# Antibody recognition of a cupin barrel protein

Target sequence: MNLNDSFSEKPPIQTKKLFTASEGVTSIRLTEGAILKEHVSKVPALLVCVSGEINFVSDTNEKQTLLQGDFVNILPDVKHLFQANQDSTLLLIK

Starting antibody Fv: VH: EVQLQQSGTVLARPGASVKMSCEASGYTFTNYFMHWVKQRPGQGLEWIGAINLSRGRASYIQKFKGKAKLTAVTSTTSVYMELSSLTNEDSAVYYCTLQVNVDALAYWGQGTLVTVSA VL: EIVLTQSPVTLSVTPGDSVSLSCRASRDVYGVLHWFQQTSHESPRLLIKYDSTLASGIPSRFSGSGSGTDFTLSINSVETEDFGMYFCQQSLGFPYTFGGGTKLEIK

Structure prediction before any mutation:
């Protein structure tokens, strides 16, 4: 999924609700090669790649590369690992 | 099955340069880091640096900046390390190790022995 | 650079003994720490990844634990093939670093 995914129409303004936060928003910066080991969360989260390139894997073996504007839903009670393939900035929305 | 094949033993004189290779097989080439590790006889493991295989950008630990140069050929799964201005301290086994996705360093080459002697 | 200090430097045991090897990091590595085994003249072998996850094909007598800066590799009932060098390694960020190693040798 990508923030820039085309909307089917071309009006001057379009909106799409992606997530309903219950806790907050965290900015995360990773330098190239850095690994982030996410602890298990009891609430769902949305992870957005603002810039850069991130590989991630879950303990259920889901694997995905996030590019600029990509986002993924983080399921409750699932561990995730992230590695920056280049300097990257993420938002974690809970 | 991932396999890393390294180039053969090198005998070199002090002051020379050596270029060794590491070729990966058994997977589709994607966003990976190839790491290089030095081990002197009877000594521990020493991380030299890593190269991003998709971008060709290398990172080094300070000790090896200017000593080691990592390059990759994007059309193949081959990575090269060049060591310059060789001294006796460079006599070691040099390993390549592949980091796939977000995993640990699970895949290792067999090592390249470099011996520097007058 | 993140410094990893392993202890003891050498550990002499009899097969069947249970042992623990220590790795202390100079800062929190947030569990991004791995353990390797290296037997005589072979390439290092991954044992434990991310402090406690057993790598593929590794016997269950190996286990890892730790928190903060202190990590432990445990071997329950050492077997003869277990003698050799053990290294911890952090991959929190570049530069990656290894501990100095612990030699596990037969008493």
């Amino acid at each position: 999924m990508n923030l820039n995914d085309s909307f089917s129409e071309k009006p001057p303004i379009q909106t799409k609700k992606l997530f309903t936060a219950s806790e907050g928003v965290t900015s995360i910066r990773l330098t190239e090669g850095a690994i982030l080991k996410e602890h298990v969360s009891k609430v769902p989260a949305l992870l957005v790649c603002v810039s850069g390139e991130i590989n991630f894997v879950s303990d259920t073996n889901e694997k995905q590369t996030l590019l600029q504007g990509d986002f993924v839903n983080i399921l409750p009670d699932v561990k995730h690992l992230f590695q920056a393939n280049q300097d990257s900035t993420l938002l974690l929305i809970k | 099955e991932v396999q890393l094949q390294q180039s053969g033993t090198v005998l070199a004189r002090p002051g020379a340069s050596v270029k060794m290779s590491c070729e990966a097989s058994g997977y589709t080439f994607t966003n990976y880091f190839m790491h290089w590790v030095k081990q002197r006889p009877g000594q521990g493991l020493e991380w030299i640096g890593a190269i991003n295989l998709s971008r060709g950008r290398a990172s080094y630990i300070q000790k090896f900046k200017g000593k080691a140069k990592l390059t990759a050929v994007t059309s193949t799964t081959s990575v090269y390390m060049e060591l310059s201005s060789l001294t006796n301290e460079d006599s070691a086994v040099y390993y390549c190790t592949l980091q796939v996705n977000v995993d640990a360093l699970a895949y290792w080459g067999q090592g390249t022995l470099v011996t520097v002697s007058a | 650079e993140i410094v990893l200090t392993q202890s003891p430097v050498t550990l002499s045991v009899t097969p069947g003994d249970s042992v623990s090897l220590s790795c202390r990091a100079s800062r929190d590595v947030y569990g991004v720490l791995h353990w390797f085994q290296q037997t005589s003249h072979e390439s290092p072998r991954l044992l434990i990844k991310y402090d406690s996850t057993l790598a593929s094909g590794i016997p269950s007598r190996f286990s890892g634990s730790g928190s903060g800066t202190d990590f432990t590799l445990s071997i329950n009932s050492v077997e003869t093939e277990d003698f050799g060098m053990y290294f911890c390694q952090q991959s929190l960020g570049f530069p990656y670093t290894f501990g100095g190693g612990t030699k596990l040798e037969i008493k």

The target is a Cupin 2 conserved barrel domain-containing protein from Cytophagales. The site comprises strand residues Gly33 to Ile35, Asn55 to Val57, Lys63 to Thr65, Leu81, Gln83 and Ala84, with loop residues Glu32, Lys37, Glu53, Asn85 and Gln86. Numbering is sequential along each chain, not by an antibody convention.

All structures and binding outcomes here are computed, not measured. Each round changes the reference, the best design so far.

## Round 1

Tryptophan goes in place of light-chain Phe94, which rests against target Glu32 and Gly33. In the model, this appears to impair binding. The larger ring keeps those contacts, but heavy-chain Phe33 loses target Gly33 and heavy-chain Asn31 stops packing on target Asn85. In these surroundings, extra bulk may displace neighbors.

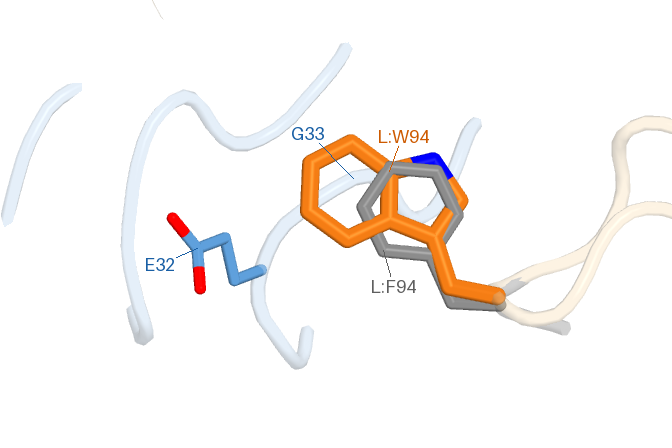
Tryptophan in place of light-chain Phe94 near target Glu32 and Gly33, with the old side chain gray, the new orange and the target blue. Throughout, dashed lines are the polar contacts of just the one model drawn; the text follows the consensus of the predictions, so the two can differ.

## Round 2

Glutamine goes in place of heavy-chain Asn52, asparagine of Arg55 and valine of Asn101, with proline in place of light-chain Tyr30. Asn52 hydrogen-bonds to target Glu32 and the Asn85 backbone, Arg55 engages target Glu53 and Gln86, and the others graze the surface.

Predicted binding is judged worse than the reference's. Gln52 switches to target Glu53 and Val101 packs on target Asn55, while the other new residues hold no steady contact. The rearranged polar network may be responsible, but no change is isolated.

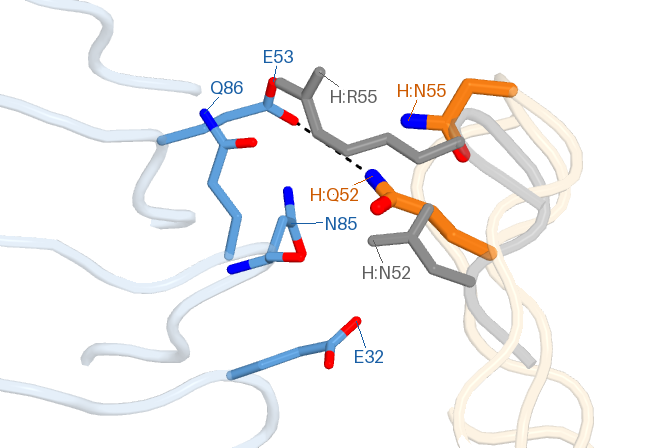
Glutamine and asparagine at heavy-chain 52 and 55, with target Glu32, Glu53, Asn85 and Gln86.

## Round 3

Threonine goes in place of heavy-chain Asn31, which bonds to target Glu53 and Asn55. Histidine, serine and lysine replace light-chain Leu92, Phe94 and Tyr96, which together line target Glu32, Gly33, Ile35 and Gln83.

Predicted binding trails the reference by a wide margin. No reliable pose emerges, perhaps because both chains lose footholds at once.

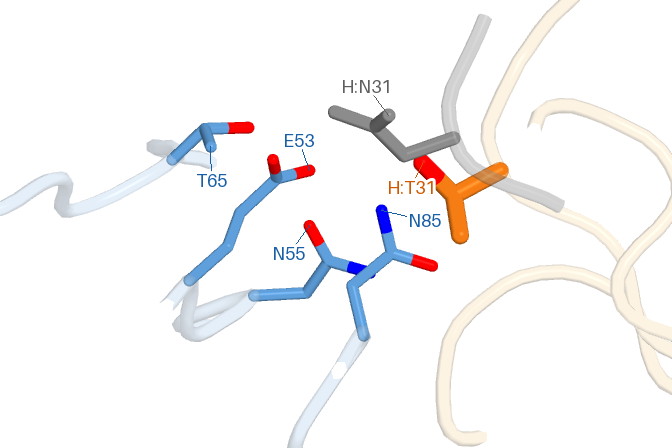
Threonine at heavy-chain 31, with target Glu53, Asn55, Thr65 and Asn85.

## Round 4

Alanine goes in place of heavy-chain Val102, which nestles among target Asn55, Val57, Leu81, Phe82 and Gln83. Tryptophan again replaces light-chain Phe94, beside target Glu32 and Gly33.

Predicted affinity declines. Ala102 reaches only target Gln83, probably leaving a partly hydrophobic patch underfilled. Since Trp94 is unfavorable alone, the alanine's share is uncertain.

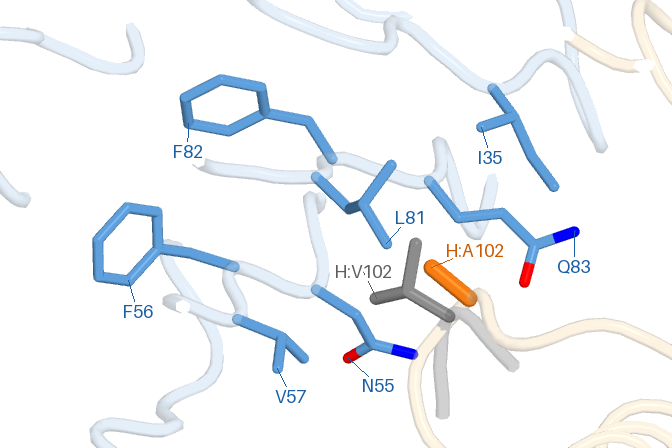
Alanine at heavy-chain 102, with target Asn55, Val57, Leu81, Phe82 and Gln83.

## Round 5

Glutamine goes in place of heavy-chain Asn31 and Asn101, leucine of heavy-chain Arg55, and tryptophan of light-chain Ser91. Asn31 and Arg55 both bond to target Glu53; Asn101 skims the surface, and Ser91 brushes target Gly33 and Ile35.

The model suggests that these changes severely hinder recognition. It cannot place the antibody confidently, so crowding by Trp91 and weakened bonding to target Glu53 remain conjectures.

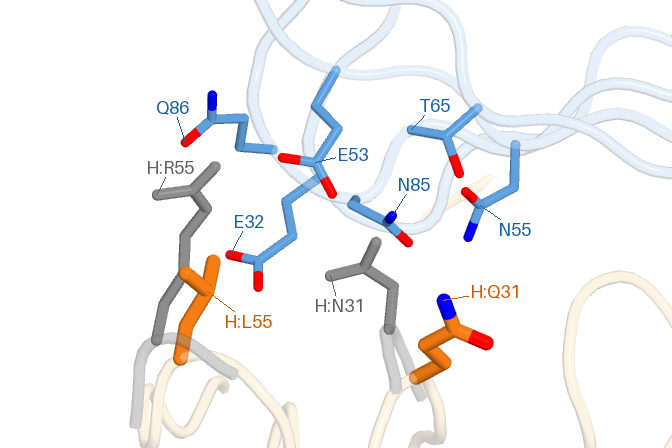
Glutamine and leucine at heavy-chain 31 and 55, with target Glu53, Asn55, Asn85 and Gln86.

## Round 6

Aspartate goes in place of heavy-chain Asn31, a partner of target Glu53, and leucine in place of heavy-chain Val102, beside target Leu81. Tryptophan replaces light-chain Tyr50, which lies against target Ile35, Lys37 and Leu81, and leucine replaces light-chain Phe94, by target Gly33.

As modeled, the combination appears to impair binding greatly, and the pose is uncertain. Repulsion between Asp31 and target Glu53 is one possible contributor.

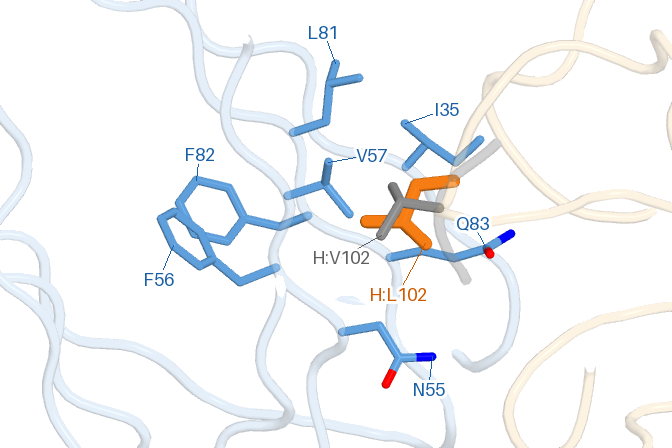
Leucine at heavy-chain 102, with target Asn55, Val57, Leu81 and Gln83.

## Round 7

Serine goes in place of heavy-chain Val102, which covers target Val57 and Leu81. Methionine, aspartate and leucine replace light-chain Leu92, Phe94 and Tyr96, the residues along target Glu32 to Ile35.

Against the reference, predicted binding is judged far worse, with no dependable pose. Serine offers little nonpolar surface and Asp94 would face the acidic target Glu32, though neither is tested alone.

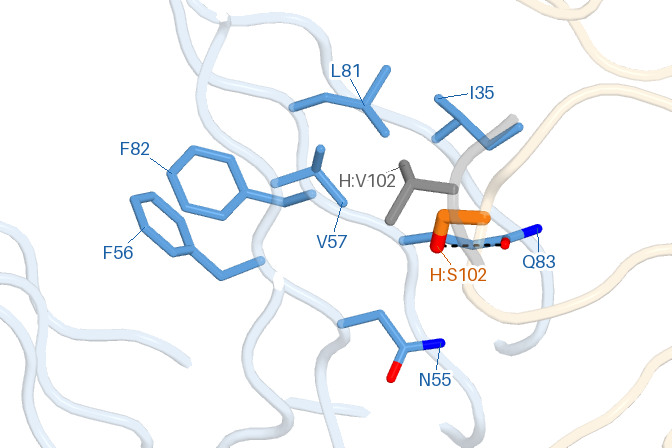
Serine at heavy-chain 102, with target Asn55, Val57, Leu81 and Gln83.

## Round 8

Phenylalanine goes in place of heavy-chain Asn101, which only brushes target Asn55, Lys63 and Gln83. Glutamine replaces light-chain Leu92, whose backbone bonds to that of target Ile35.

Predicted binding resembles that of the reference, which stays. Phe101 spreads over target Asn55, Phe56, Lys63 and Gln64, and Gln92 keeps the backbone bond. Heavy-chain Asn31 stops packing on target Asn85, so gains and losses may cancel.

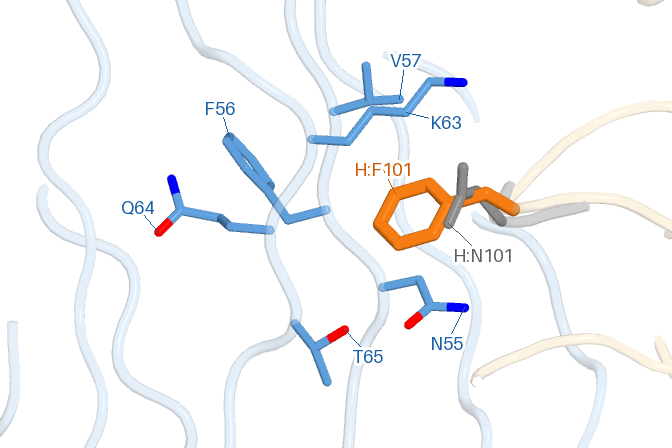
Phenylalanine at heavy-chain 101, with target Asn55, Phe56, Lys63 and Gln64.

## Round 9

Phenylalanine alone goes in place of the loosely engaged heavy-chain Asn101. Predicted affinity improves, and this variant becomes the reference.

The ring packs on target Asn55, Lys63 and Gln64, although heavy-chain Val102 loses target Val57. Polar residues offer nonpolar surface along their carbon chains, and a broad ring probably covers this better than asparagine does. By comparison, Gln92 seems to offset the gain in round 8.

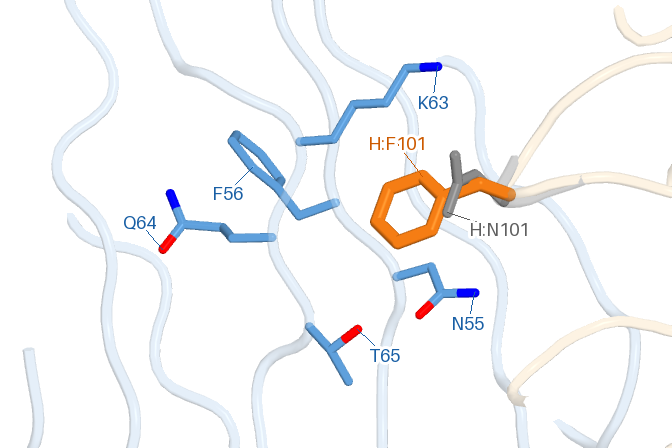
Phenylalanine at heavy-chain 101, with target Asn55, Lys63 and Gln64.

## Round 10

Aspartate goes in place of light-chain Gly31, at the fringe of target Lys37. The model suggests little effect on recognition, and the change is not kept. Asp31 still only grazes the lysine, while light-chain Asp51 loses its salt bridge to it. A nearby opposite charge does not guarantee an ion pair.

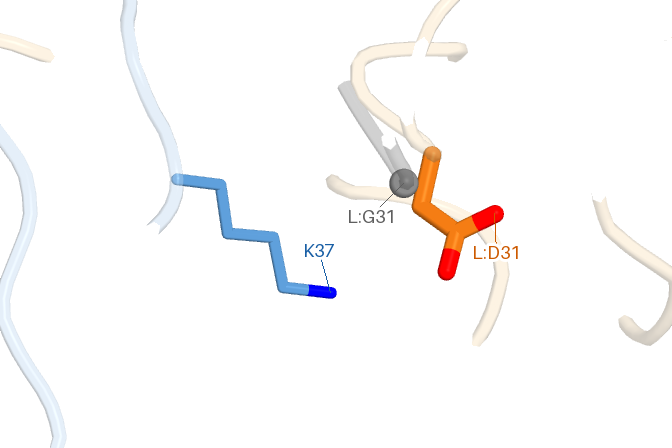
Aspartate at light-chain 31, with target Lys37.

## Round 11

Glutamine goes in place of light-chain Leu92, backbone-bonded to target Ile35, and valine in place of light-chain Gly93, which skims target Ala34. In the model, the pair appears to enhance binding, and both are carried forward.

The local contacts persist and heavy-chain Arg55 loses its salt bridge to target Glu53, so contacts do not explain the gain. Valine may stiffen the loop, but it is never tested alone.

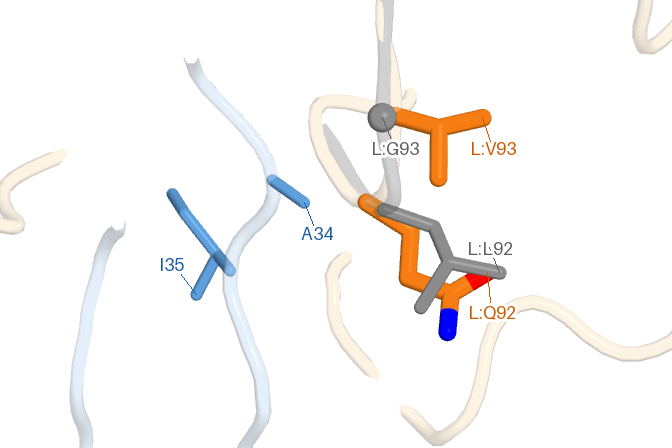
Glutamine and valine at light-chain 92 and 93, with target Ala34 and Ile35.

## Round 12

Asparagine goes in place of heavy-chain Arg55, which now packs against and hydrogen-bonds to target Gln86. Predicted binding is judged equivalent, and arginine stays. The shorter side chain merely brushes target Glu32 and Asn85, suggesting that the Gln86 contact contributes little.

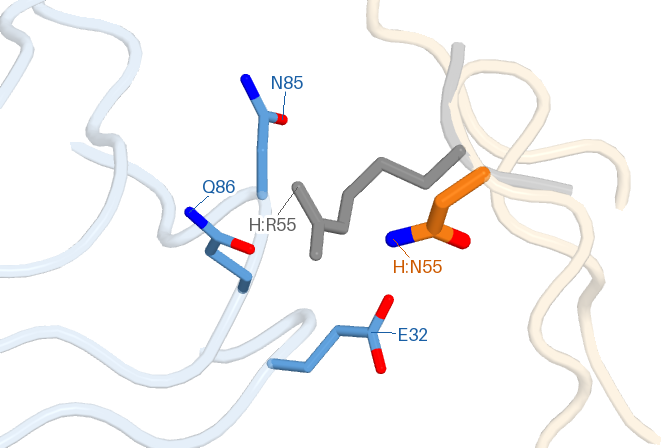
Asparagine at heavy-chain 55, with target Glu32, Asn85 and Gln86.

## Round 13

Histidine goes in place of heavy-chain Arg57, salt-bridged to target Glu32. Proline replaces both light-chain Gly31, near target Lys37, and Phe94, against target Glu32 and Gly33. Lysine replaces light-chain Tyr96, which hydrogen-bonds to target Gln83 and the Gly33 backbone.

Predicted binding falls far behind the reference. His57 hydrogen-bonds to target Glu32, Pro31 packs on target Lys37, and Pro94 shifts to target Gly33 and Ala34. Lys96 finds no steady partner. Altered loop shapes or an unpaired charge could contribute.

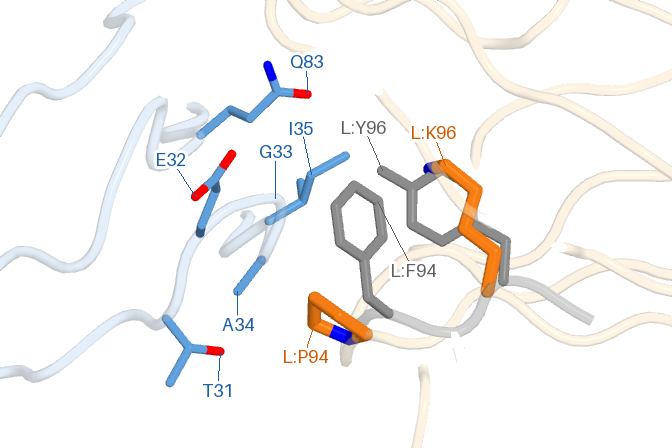
Proline and lysine at light-chain 94 and 96, with target Glu32, Gly33, Ala34 and Gln83.

## Round 14

Serine goes in place of light-chain Gly31, beside target Lys37. Predicted affinity shows no real departure from the reference, and glycine stays. As with aspartate, contact remains marginal and light-chain Asp51 loses its salt bridge, which therefore seems dispensable.

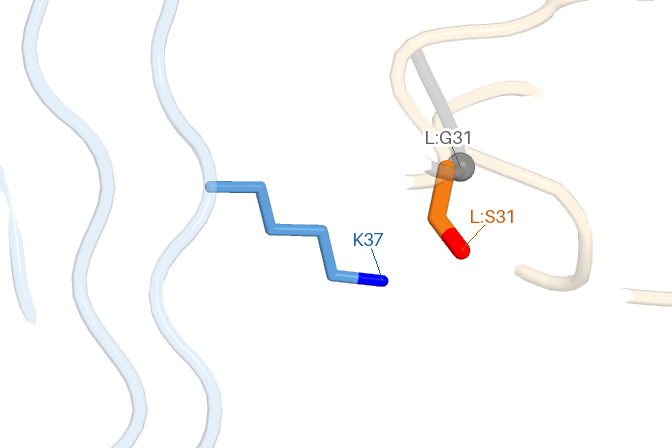
Serine at light-chain 31, with target Lys37.

## Round 15

Histidine goes in place of heavy-chain Arg55, the partner of target Gln86, and glycine in place of light-chain Tyr50, which covers target Ile35, Lys37 and Leu81.

The model suggests that the pair hinders recognition. His55 hydrogen-bonds to target Asn85, while Gly50 scarcely reaches target Lys37. Since heavy-chain 55 tolerates asparagine, the missing aromatic ring is the likelier cause.

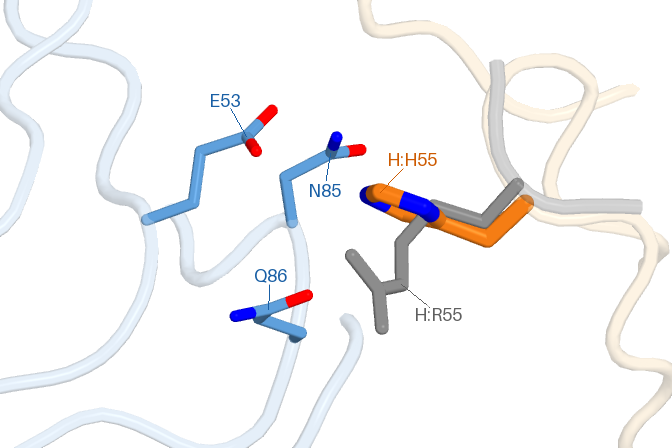
Histidine at heavy-chain 55, with target Glu53, Asn85 and Gln86.

## Round 16

Tyrosine goes in place of heavy-chain Arg55, beside target Gln86, and aspartate in place of light-chain Tyr30, which grazes target Lys37. Modeled binding appears unaffected, and neither is kept. Tyr55 packs against and hydrogen-bonds to target Glu53, and Asp30 bonds to target His39. Such peripheral bonds may only replace bonds to water.

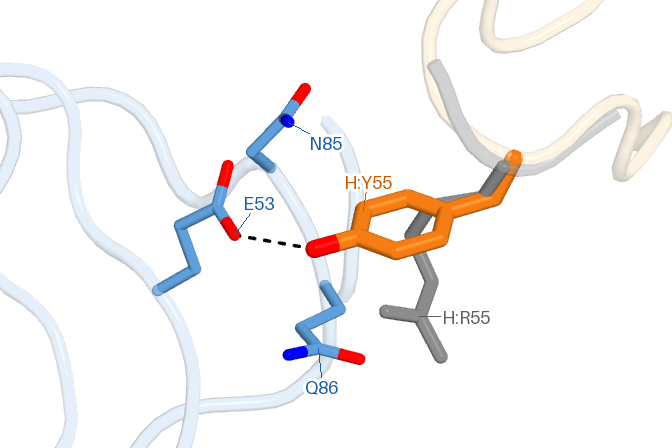
Tyrosine at heavy-chain 55, with target Glu53, Asn85 and Gln86.

## Round 17

Arginine and leucine go in place of heavy-chain Ser54 and Gly56, neither in steady contact with the target. Tryptophan replaces light-chain Phe94, against target Glu32 and Gly33, and threonine replaces light-chain Tyr96, bonded to target Gly33 and Gln83.

Predicted binding is judged better, and all these changes are kept. Trp94 retains the old packing, while the other new residues make no steady contact. Elsewhere, heavy-chain Arg55 regains its salt bridge to target Glu53, Ser59 bonds to target Glu32, and Phe101 reaches target Phe56. The smaller Thr96 may make room for a tryptophan that is unfavorable alongside Tyr96, but the credit cannot be divided.

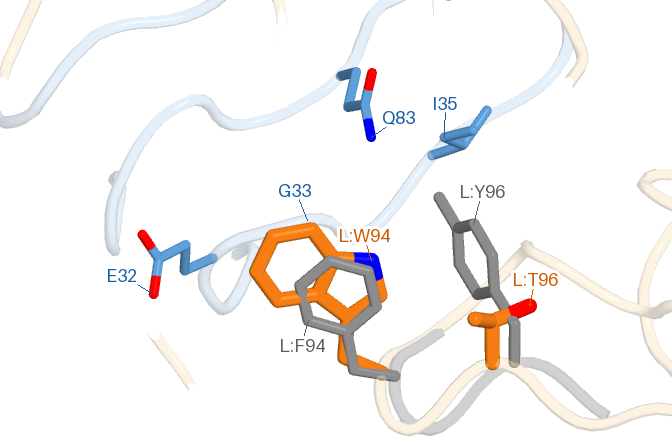
Tryptophan and threonine at light-chain 94 and 96, with target Glu32, Gly33, Ile35 and Gln83.

## The resulting design

The best design overall is that of round 17: VH: EVQLQQSGTVLARPGASVKMSCEASGYTFTNYFMHWVKQRPGQGLEWIGAINLRRLRASYIQKFKGKAKLTAVTSTTSVYMELSSLTNEDSAVYYCTLQVFVDALAYWGQGTLVTVSA VL: EIVLTQSPVTLSVTPGDSVSLSCRASRDVYGVLHWFQQTSHESPRLLIKYDSTLASGIPSRFSGSGSGTDFTLSINSVETEDFGMYFCQQSQVWPTTFGGGTKLEIK

It carries heavy-chain Arg54, Leu56 and Phe101, and light-chain Gln92, Val93, Trp94 and Thr96. Its predicted binding is far better than the start's, with moderate confidence in the interface.

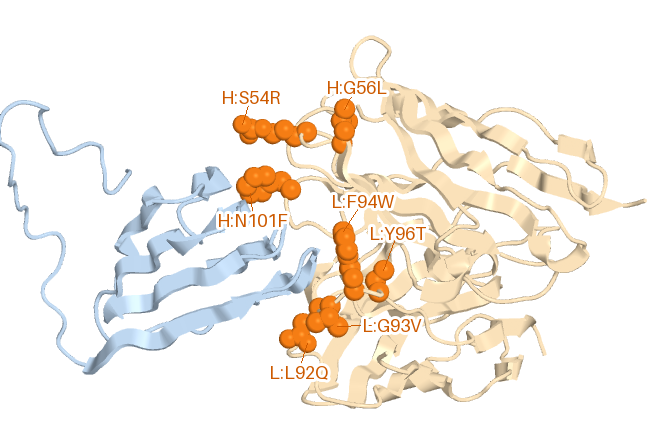
The final complex, with the target pale blue, the antibody pale orange and side chains differing from the start as orange spheres.

## What the target asks of a binder

The predictions most clearly favor an aromatic ring at heavy-chain 101, over target Asn55, Lys63 and Gln64. They also support a compact hydrophobe at heavy-chain 102 and tyrosine at light-chain 50, both against target Leu81, and an aromatic at light-chain 94, over target Glu32 and Gly33.

Hydrogen-bond donors and positive charges suit the acidic loops: heavy-chain Asn31 and Arg55 face target Glu53, and Arg57 and Ser59 face target Glu32. Heavy-chain Gln99 bonds to target Gln83, and light-chain 92 pairs with target Ile35 through the backbone. Heavy-chain 55 and light-chain 31 tolerate some variation.

The predictions disfavor stripping side chains from the hydrophobic patch, placing Trp94 beside Tyr96 in the light chain, and replacing several established contacts at once. Light-chain Gln92 with Val93, and the changes of round 17, are supported only as sets.